A nanobody against a type II secretion system G family protein

The surface covered by the binder centred on a loop rich in threonine and serine, where small side chains and backbone groups offered many partners for hydrogen bonds. Beside it lay several aliphatic residues and a helix bearing an aspartate. This surface belonged to a G family protein of the type II secretion system from Burkholderiales, and the binder was a nanobody of 113 residues.

Target sequence: MALLLSISVPKYFHSLDYSKEVILKENLRVVRKTIDQYYSDAGHYPDDLDELVAKKYLRALPVDPITDSTATWILIAPEDIKSGKLFDLHSGAQGATRDGIAFSQL

Starting nanobody: DVQLQASGGGSVQAGGSLRLSCVASQNILSFDGMGWYRQVPGSQRERVALIANDNTYYAGSVEGRFTISRDNAKNSIYLQMNNLKPEDSAVYYCRAQLRRYYWGQGTQVTVSS

Modelled complex:
């Protein structure tokens, strides 16, 4: 009985972690697309994630499901610093996906 | 509206230490995160250290040398910076996260060789 429960428990936690990875990838995709839409409209990149919310491109700051926080994102500026401050982002979480890709590389 | 007051910057020789402080205008337990960022002229602001959900996060370049801490009773966070290097020279900013990001004014840190 206990051995069978132990086997089931690891698979259950596996599925929860995978769901968070899917959510993270989707959140990154949505925010990146939103940054591109902002740039297309404004002719420059936004100053930070706040500006996307303030200008109604996003309803709220995205949550990183790995850290369960809106505060842990790493924001990447464009190479041309005159074009704005927010070009890209990645997760600020430590660790990697089940396939071995660092969360920061997604 | 959240206001943040950062202090503790200054000039120090390489190998020295400094302690930065940031005081918030409201209870920091309500924040989703607080942390320290730094910026040198011509570069983007980079995350140095962050407390979020009782976890701490450090930039690789400062891990083992810098320590972030908080004092909930004083609505403050601190950055203890040890073994400072010239490349740590920057303007340091405190940031708090509630519904939006809130920034304090910068405090200059200068490390001479």

Residues are numbered sequentially along each chain, not by an antibody convention. All structures and effects described here came from computation, and none was measured by experiment.

In the starting complex, the binder's D32 in CDR1 and Q97 in CDR3 hydrogen-bonded to the target's T70. From CDR2, L50 and Y57 rested against target T72, while N53 bonded to the backbone of target T67 and D68. The binder's R100 and Y101 reached target D50, and its framework residues Q44 and R47 extended the interface to target A77 and I74. Each mutant was compared with the parent, the best design up to that point.

The edit L98M replaced a CDR3 leucine that only grazed the target's T70. Introduced into the parent, it produced a predicted loss in binding. The mutant could not be placed reliably on the target, and so marginal a contact did not explain why.

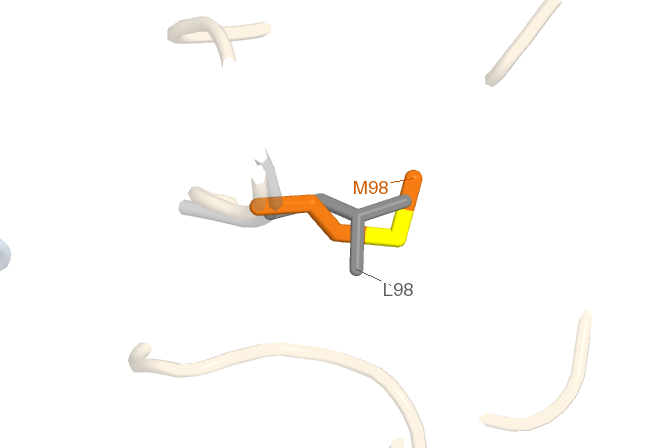
L98M, with no target residue near enough to draw, in the close-up colours of gray for the old side chain, orange for the new and blue for the target. Dashes in these pictures mark polar contacts in a single prediction; only those that persist from model to model count as bonds in the text.

R99Q removed the charge from the next CDR3 residue, which lay at the fringe of target L61. In simulations, the mutant bound about as favorably as the parent. The glutamine brushed target D50 and L61, and the binder's Y101 lost a hydrogen bond to the T70 backbone. The charge appeared dispensable, but the parent was kept.

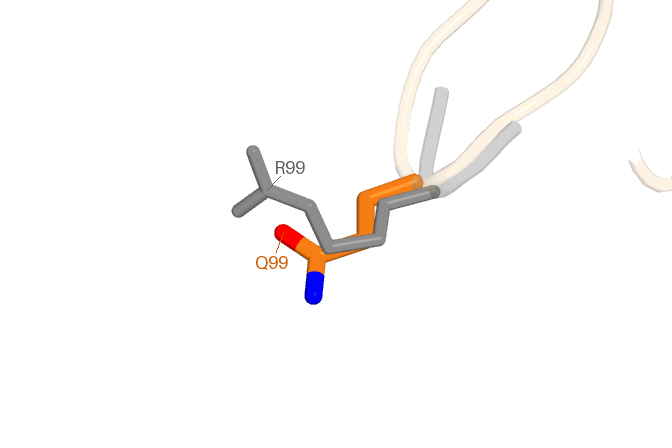
R99Q, with no target residue close enough to be drawn.

Y101K changed a CDR3 tyrosine that lay against target L49 and L61 and hydrogen-bonded to D50 and the T70 backbone. Next to the parent, the mutant was predicted to bind far worse. No dependable complex emerged, plausibly because a charged amine was a poor partner for two leucines.

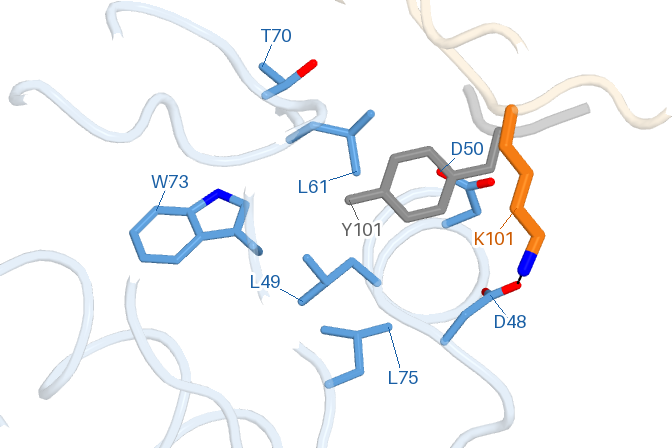
Y101K among target D48, L49, D50, L61, T70, W73 and L75.

Q97H altered the CDR3 glutamine that hydrogen-bonded to target T70 and rested on T70 and A71. The computed outcome was a gain in binding. Histidine kept both packing contacts without the hydrogen bond, and the binder's Y101 gained contact with target L75, while its D32 and N53 lost bonds to T70 and T67, respectively. Improved packing may have outweighed those losses. The mutant became the parent.

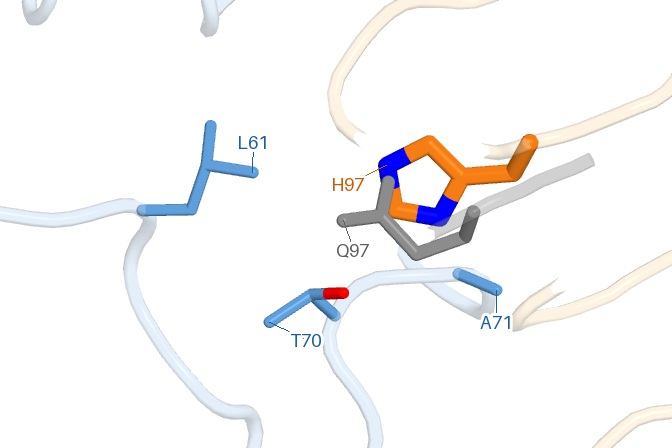
Q97H beside target L61, T70 and A71.

Y57F took the hydroxyl from the CDR2 tyrosine that leaned on target T67 and T72. Our model estimated that it greatly diminished binding. The placement of the binder became uncertain, a result the contacts left unexplained, since the ring remained and no hydrogen bond had been assigned to the hydroxyl.

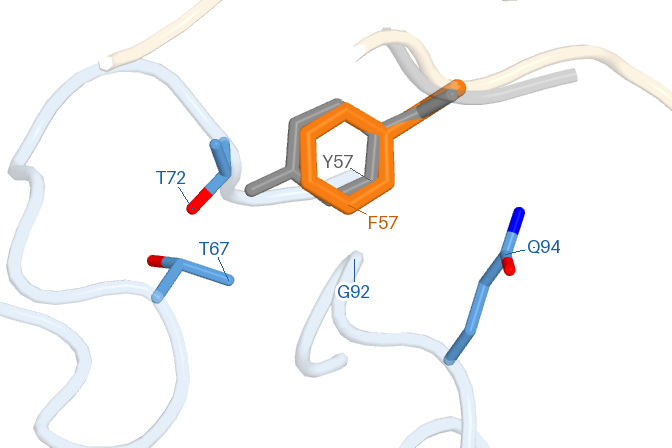
Y57F near target T67, T72, G92 and Q94.

N53R lengthened the CDR2 residue that hydrogen-bonded to the backbone of target D68. Introduced into this parent, it produced a large predicted loss in binding. No trustworthy arrangement was found. Although arginine could in principle pair with the aspartate, its bulk may have been hard to accommodate in this parent's orientation.

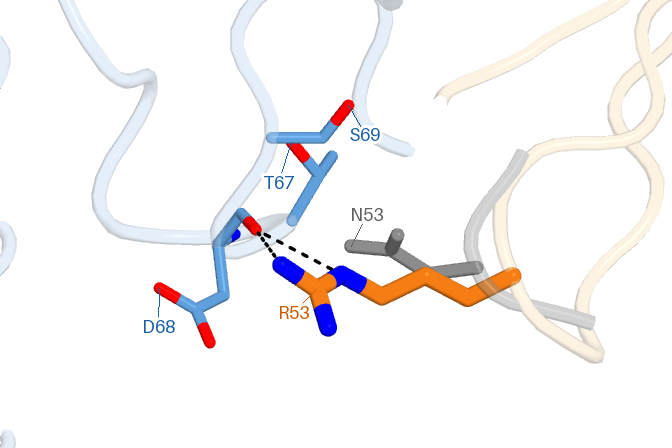
N53R beside target T67, D68 and S69.

A52D put a carboxylate in place of a CDR2 alanine that lightly touched target S69, A71 and T72. In simulations, the mutant bound far less favorably than the parent. It had no well-defined position on the target, probably because a larger, charged group was crowded against the loop with no positive partner among those residues.

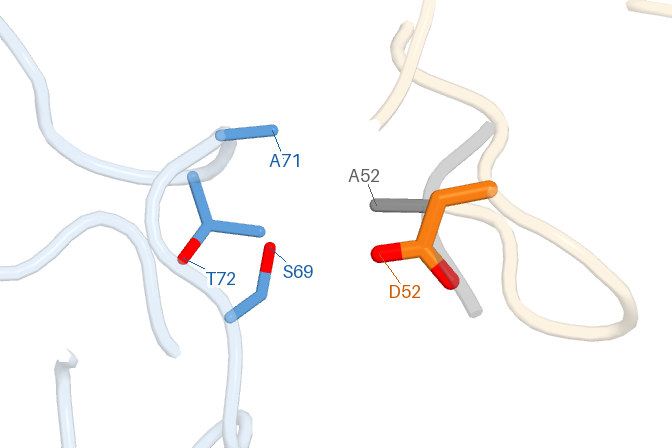
A52D laid onto the parent's pose, with target S69, A71 and T72.

Y57K exchanged the binder's ring over target T67 and T72 for a flexible, charged chain. Next to the parent, this mutant was expected to bind much worse. Its complex could not be modelled with confidence. Together with Y57F, this suggested that the site needed both the shape and the polarity of tyrosine.

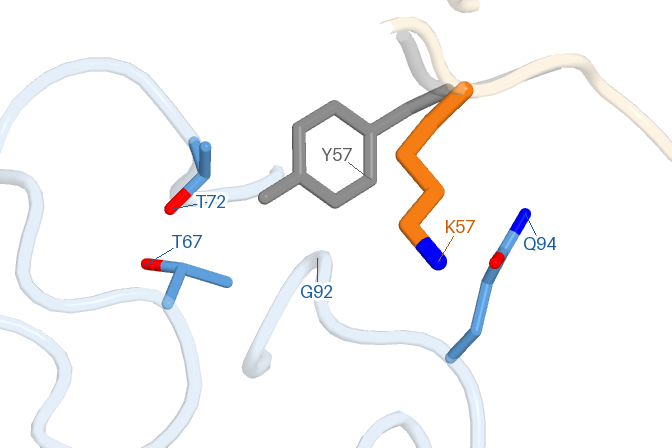
Y57K laid onto the parent's pose, with target T67, T72, G92 and Q94.

Y58H changed the adjacent CDR2 tyrosine, which made only glancing contact with target Q94. The predicted outcome was a large loss of binding. The binder again lacked a reliable placement. The contact was too slight to account for this, and the tyrosine may instead have supported the nanobody's own structure.

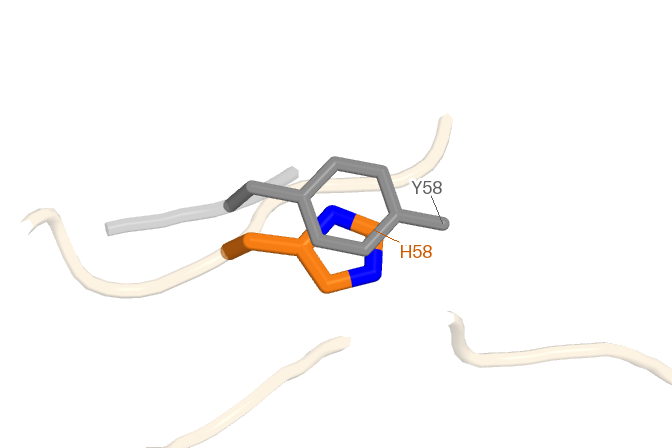
Y58H, with no target residue close enough to be drawn.

Y101I replaced the binder tyrosine that, in this parent, touched target L75 and hydrogen-bonded to the T70 backbone. Our model estimated that it greatly boosted binding. The nanobody shifted, and I101 settled against target D50 and L61, with a hydrogen bond from its backbone to D50. The binder's D32 gained packing against S69 and hydrogen bonds to S69 and the T70 backbone, while its Q44 left A77 and its R47 lost a bond to T72.

A compact hydrophobic side chain probably suited L61 better than lysine had, and allowed a closer fit to the loop than tyrosine. The mutant became the parent.

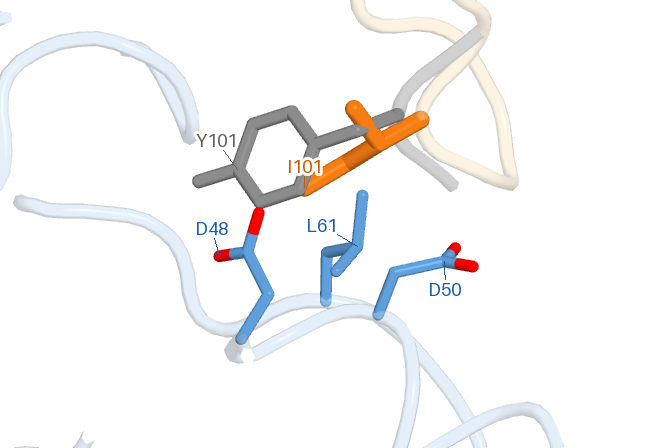
Y101I with target D48, D50 and L61, the old binder laid onto the new pose.

D32P/Y57K/H97N altered all three CDRs. The binder's D32 had made several hydrogen bonds with target S69 and T70, Y57 had rested on T72, and H97 had bonded to T70 and touched A71. Introduced together, the edits produced a large predicted loss in binding, and no credible complex was obtained. Proline lacks both the carboxylate and the backbone NH of aspartate, and Y57K had already fared badly alone, but the loss could not be apportioned.

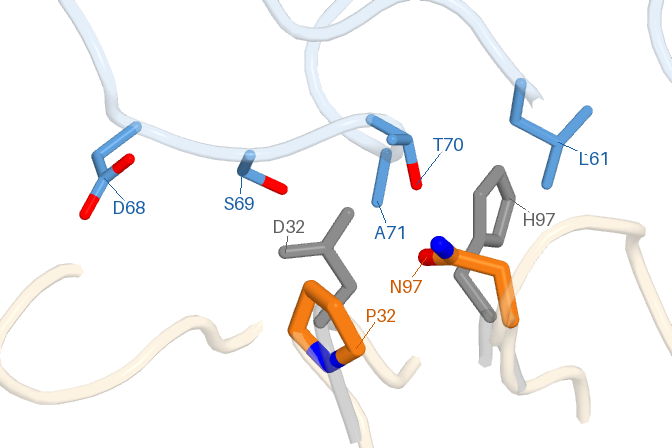
D32P and H97N laid onto the parent's pose, with target L61, D68, S69, T70 and A71.

D32I/R95Q/R99Q replaced the same aspartate at target S69 and T70, a CDR3 arginine salt-bridged to target D48, and the arginine skirting L61. In simulations, the mutant bound far less favorably than the parent. Its position on the target was unresolved. Removing the side-chain bonds of D32 or the salt bridge of R95 could each have contributed, but neither edit was tested alone.

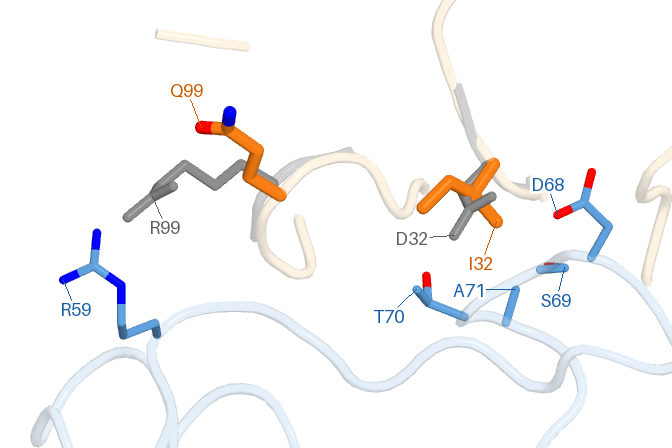
D32I and R99Q laid onto the parent's pose, with target R59, D68, S69, T70 and A71.

N53R was tried again in the shifted parent, where the binder's asparagine bonded to the backbone of target T67 and D68. Next to the parent, the mutant was predicted to bind about equally well. Arginine gave up the T67 bond, kept the one to D68, and added packing and a salt bridge with D68, apparently an even exchange. The parent was kept, although the shift seemed to have made room for a previously costly edit.

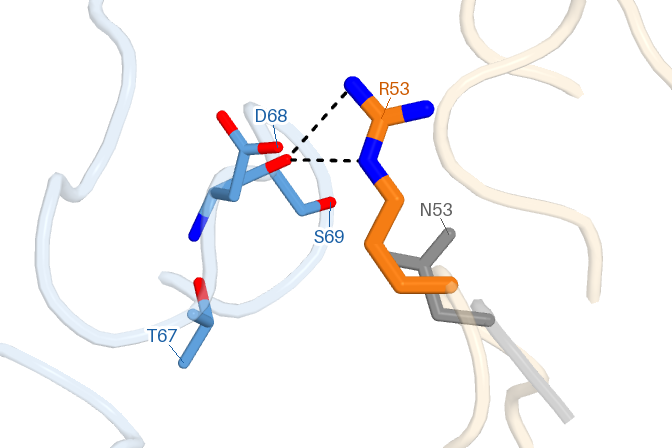
N53R beside target T67, D68 and S69.

N53R/H97N/R99Q combined edits at the binder residues that bonded to target T67 and D68, bonded to T70 while touching A71, and grazed L61, respectively. The computed outcome was a gain in binding. R53 formed its salt bridge with D68, N97 preserved the histidine's contacts, and Q99 stayed peripheral. The binder's R95 traded its salt bridge with D48 for a bond to the A71 backbone, which its R47 ceased to make.

N53R and R99Q had each been neutral alone, the latter in an earlier parent, and H97N was never isolated, so the gain could be credited only to the combination. All three edits were carried forward.

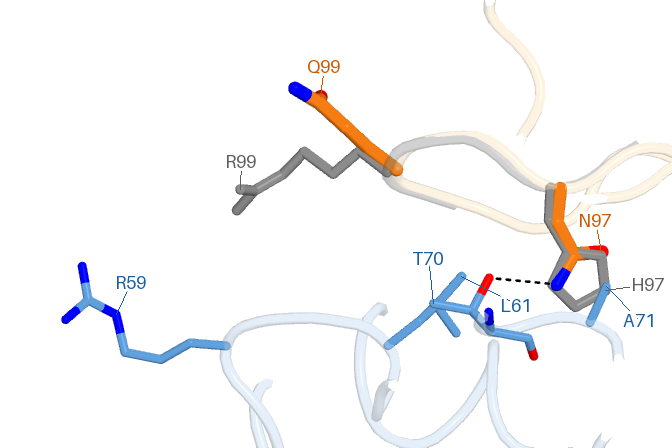
H97N and R99Q with target R59, L61, T70 and A71.

D32E added one methylene to the CDR1 aspartate that hydrogen-bonded to target S69 and T70. Our model estimated that it sharply diminished binding. No secure placement was found despite the conserved charge, suggesting that these bonds depended on the short reach of aspartate.

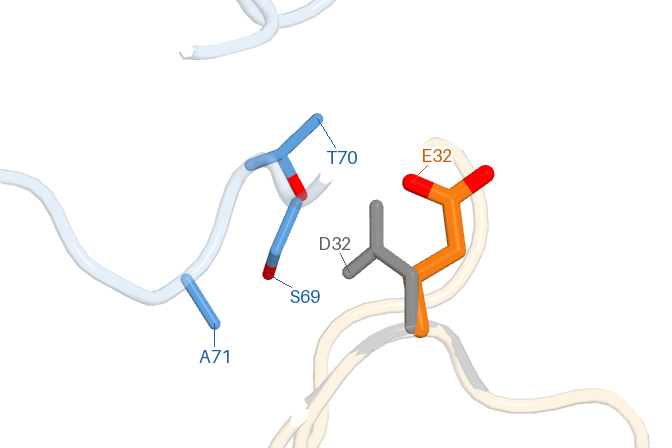
D32E laid onto the parent's pose, with target S69, T70 and A71.

Y57R substituted arginine for the binder tyrosine resting on target T72. Introduced into the parent, it produced a large predicted loss in binding. The arginine bonded to the backbone of target G92 but left T72, and the bond to the A71 backbone passed from the binder's R95 to R47. A new hydrogen bond apparently could not replace the fit of the tyrosine.

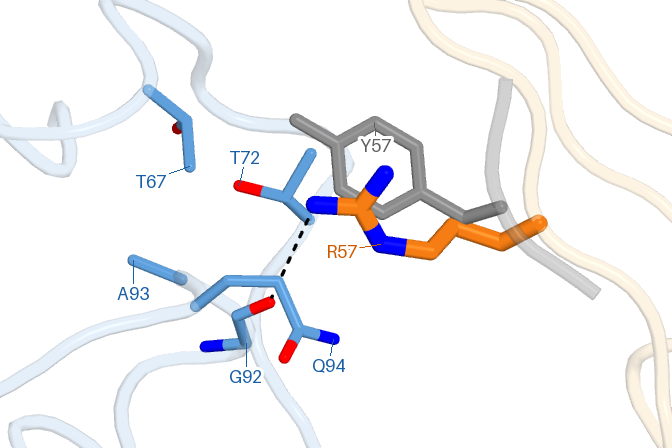
Y57R near target T67, T72, G92, A93 and Q94.

The best design overall differed from the start by N53R/Q97N/R99Q/Y101I. It was predicted to bind far better than the starting nanobody, and its interface was modelled with confidence.

Final nanobody: DVQLQASGGGSVQAGGSLRLSCVASQNILSFDGMGWYRQVPGSQRERVALIARDNTYYAGSVEGRFTISRDNAKNSIYLQMNNLKPEDSAVYYCRANLQRIYWGQGTQVTVSS

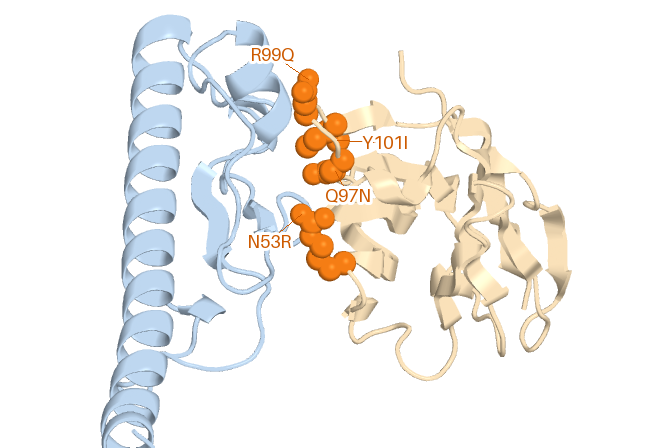
The final complex, with the target pale blue, the binder pale orange and the side chains that differ from the start as orange spheres.

On this target, the predictions favored short polar side chains against the loop from D68 to T72. Aspartate at binder position 32 engaged S69 and T70, and histidine or asparagine at 97 met T70 and A71, supported by the binder's R95 at the A71 backbone. Binder L50 and Y57 covered T72, and no replacement tried for that tyrosine was tolerated. At the neighbouring patch, the predictions favored a compact hydrophobic residue at binder position 101 against target L61 and D50, with the binder's R100 salt-bridged to D50. Position 99 accepted arginine or glutamine, whereas arginine at 53, paired with target D68, was acceptable only after the binder had shifted.

The predictions argued against lengthening position 32, placing an acid at 52 or a lysine at 101, and making even the modest edits Y58H and L98M, whose original residues mattered more than their faint contacts implied.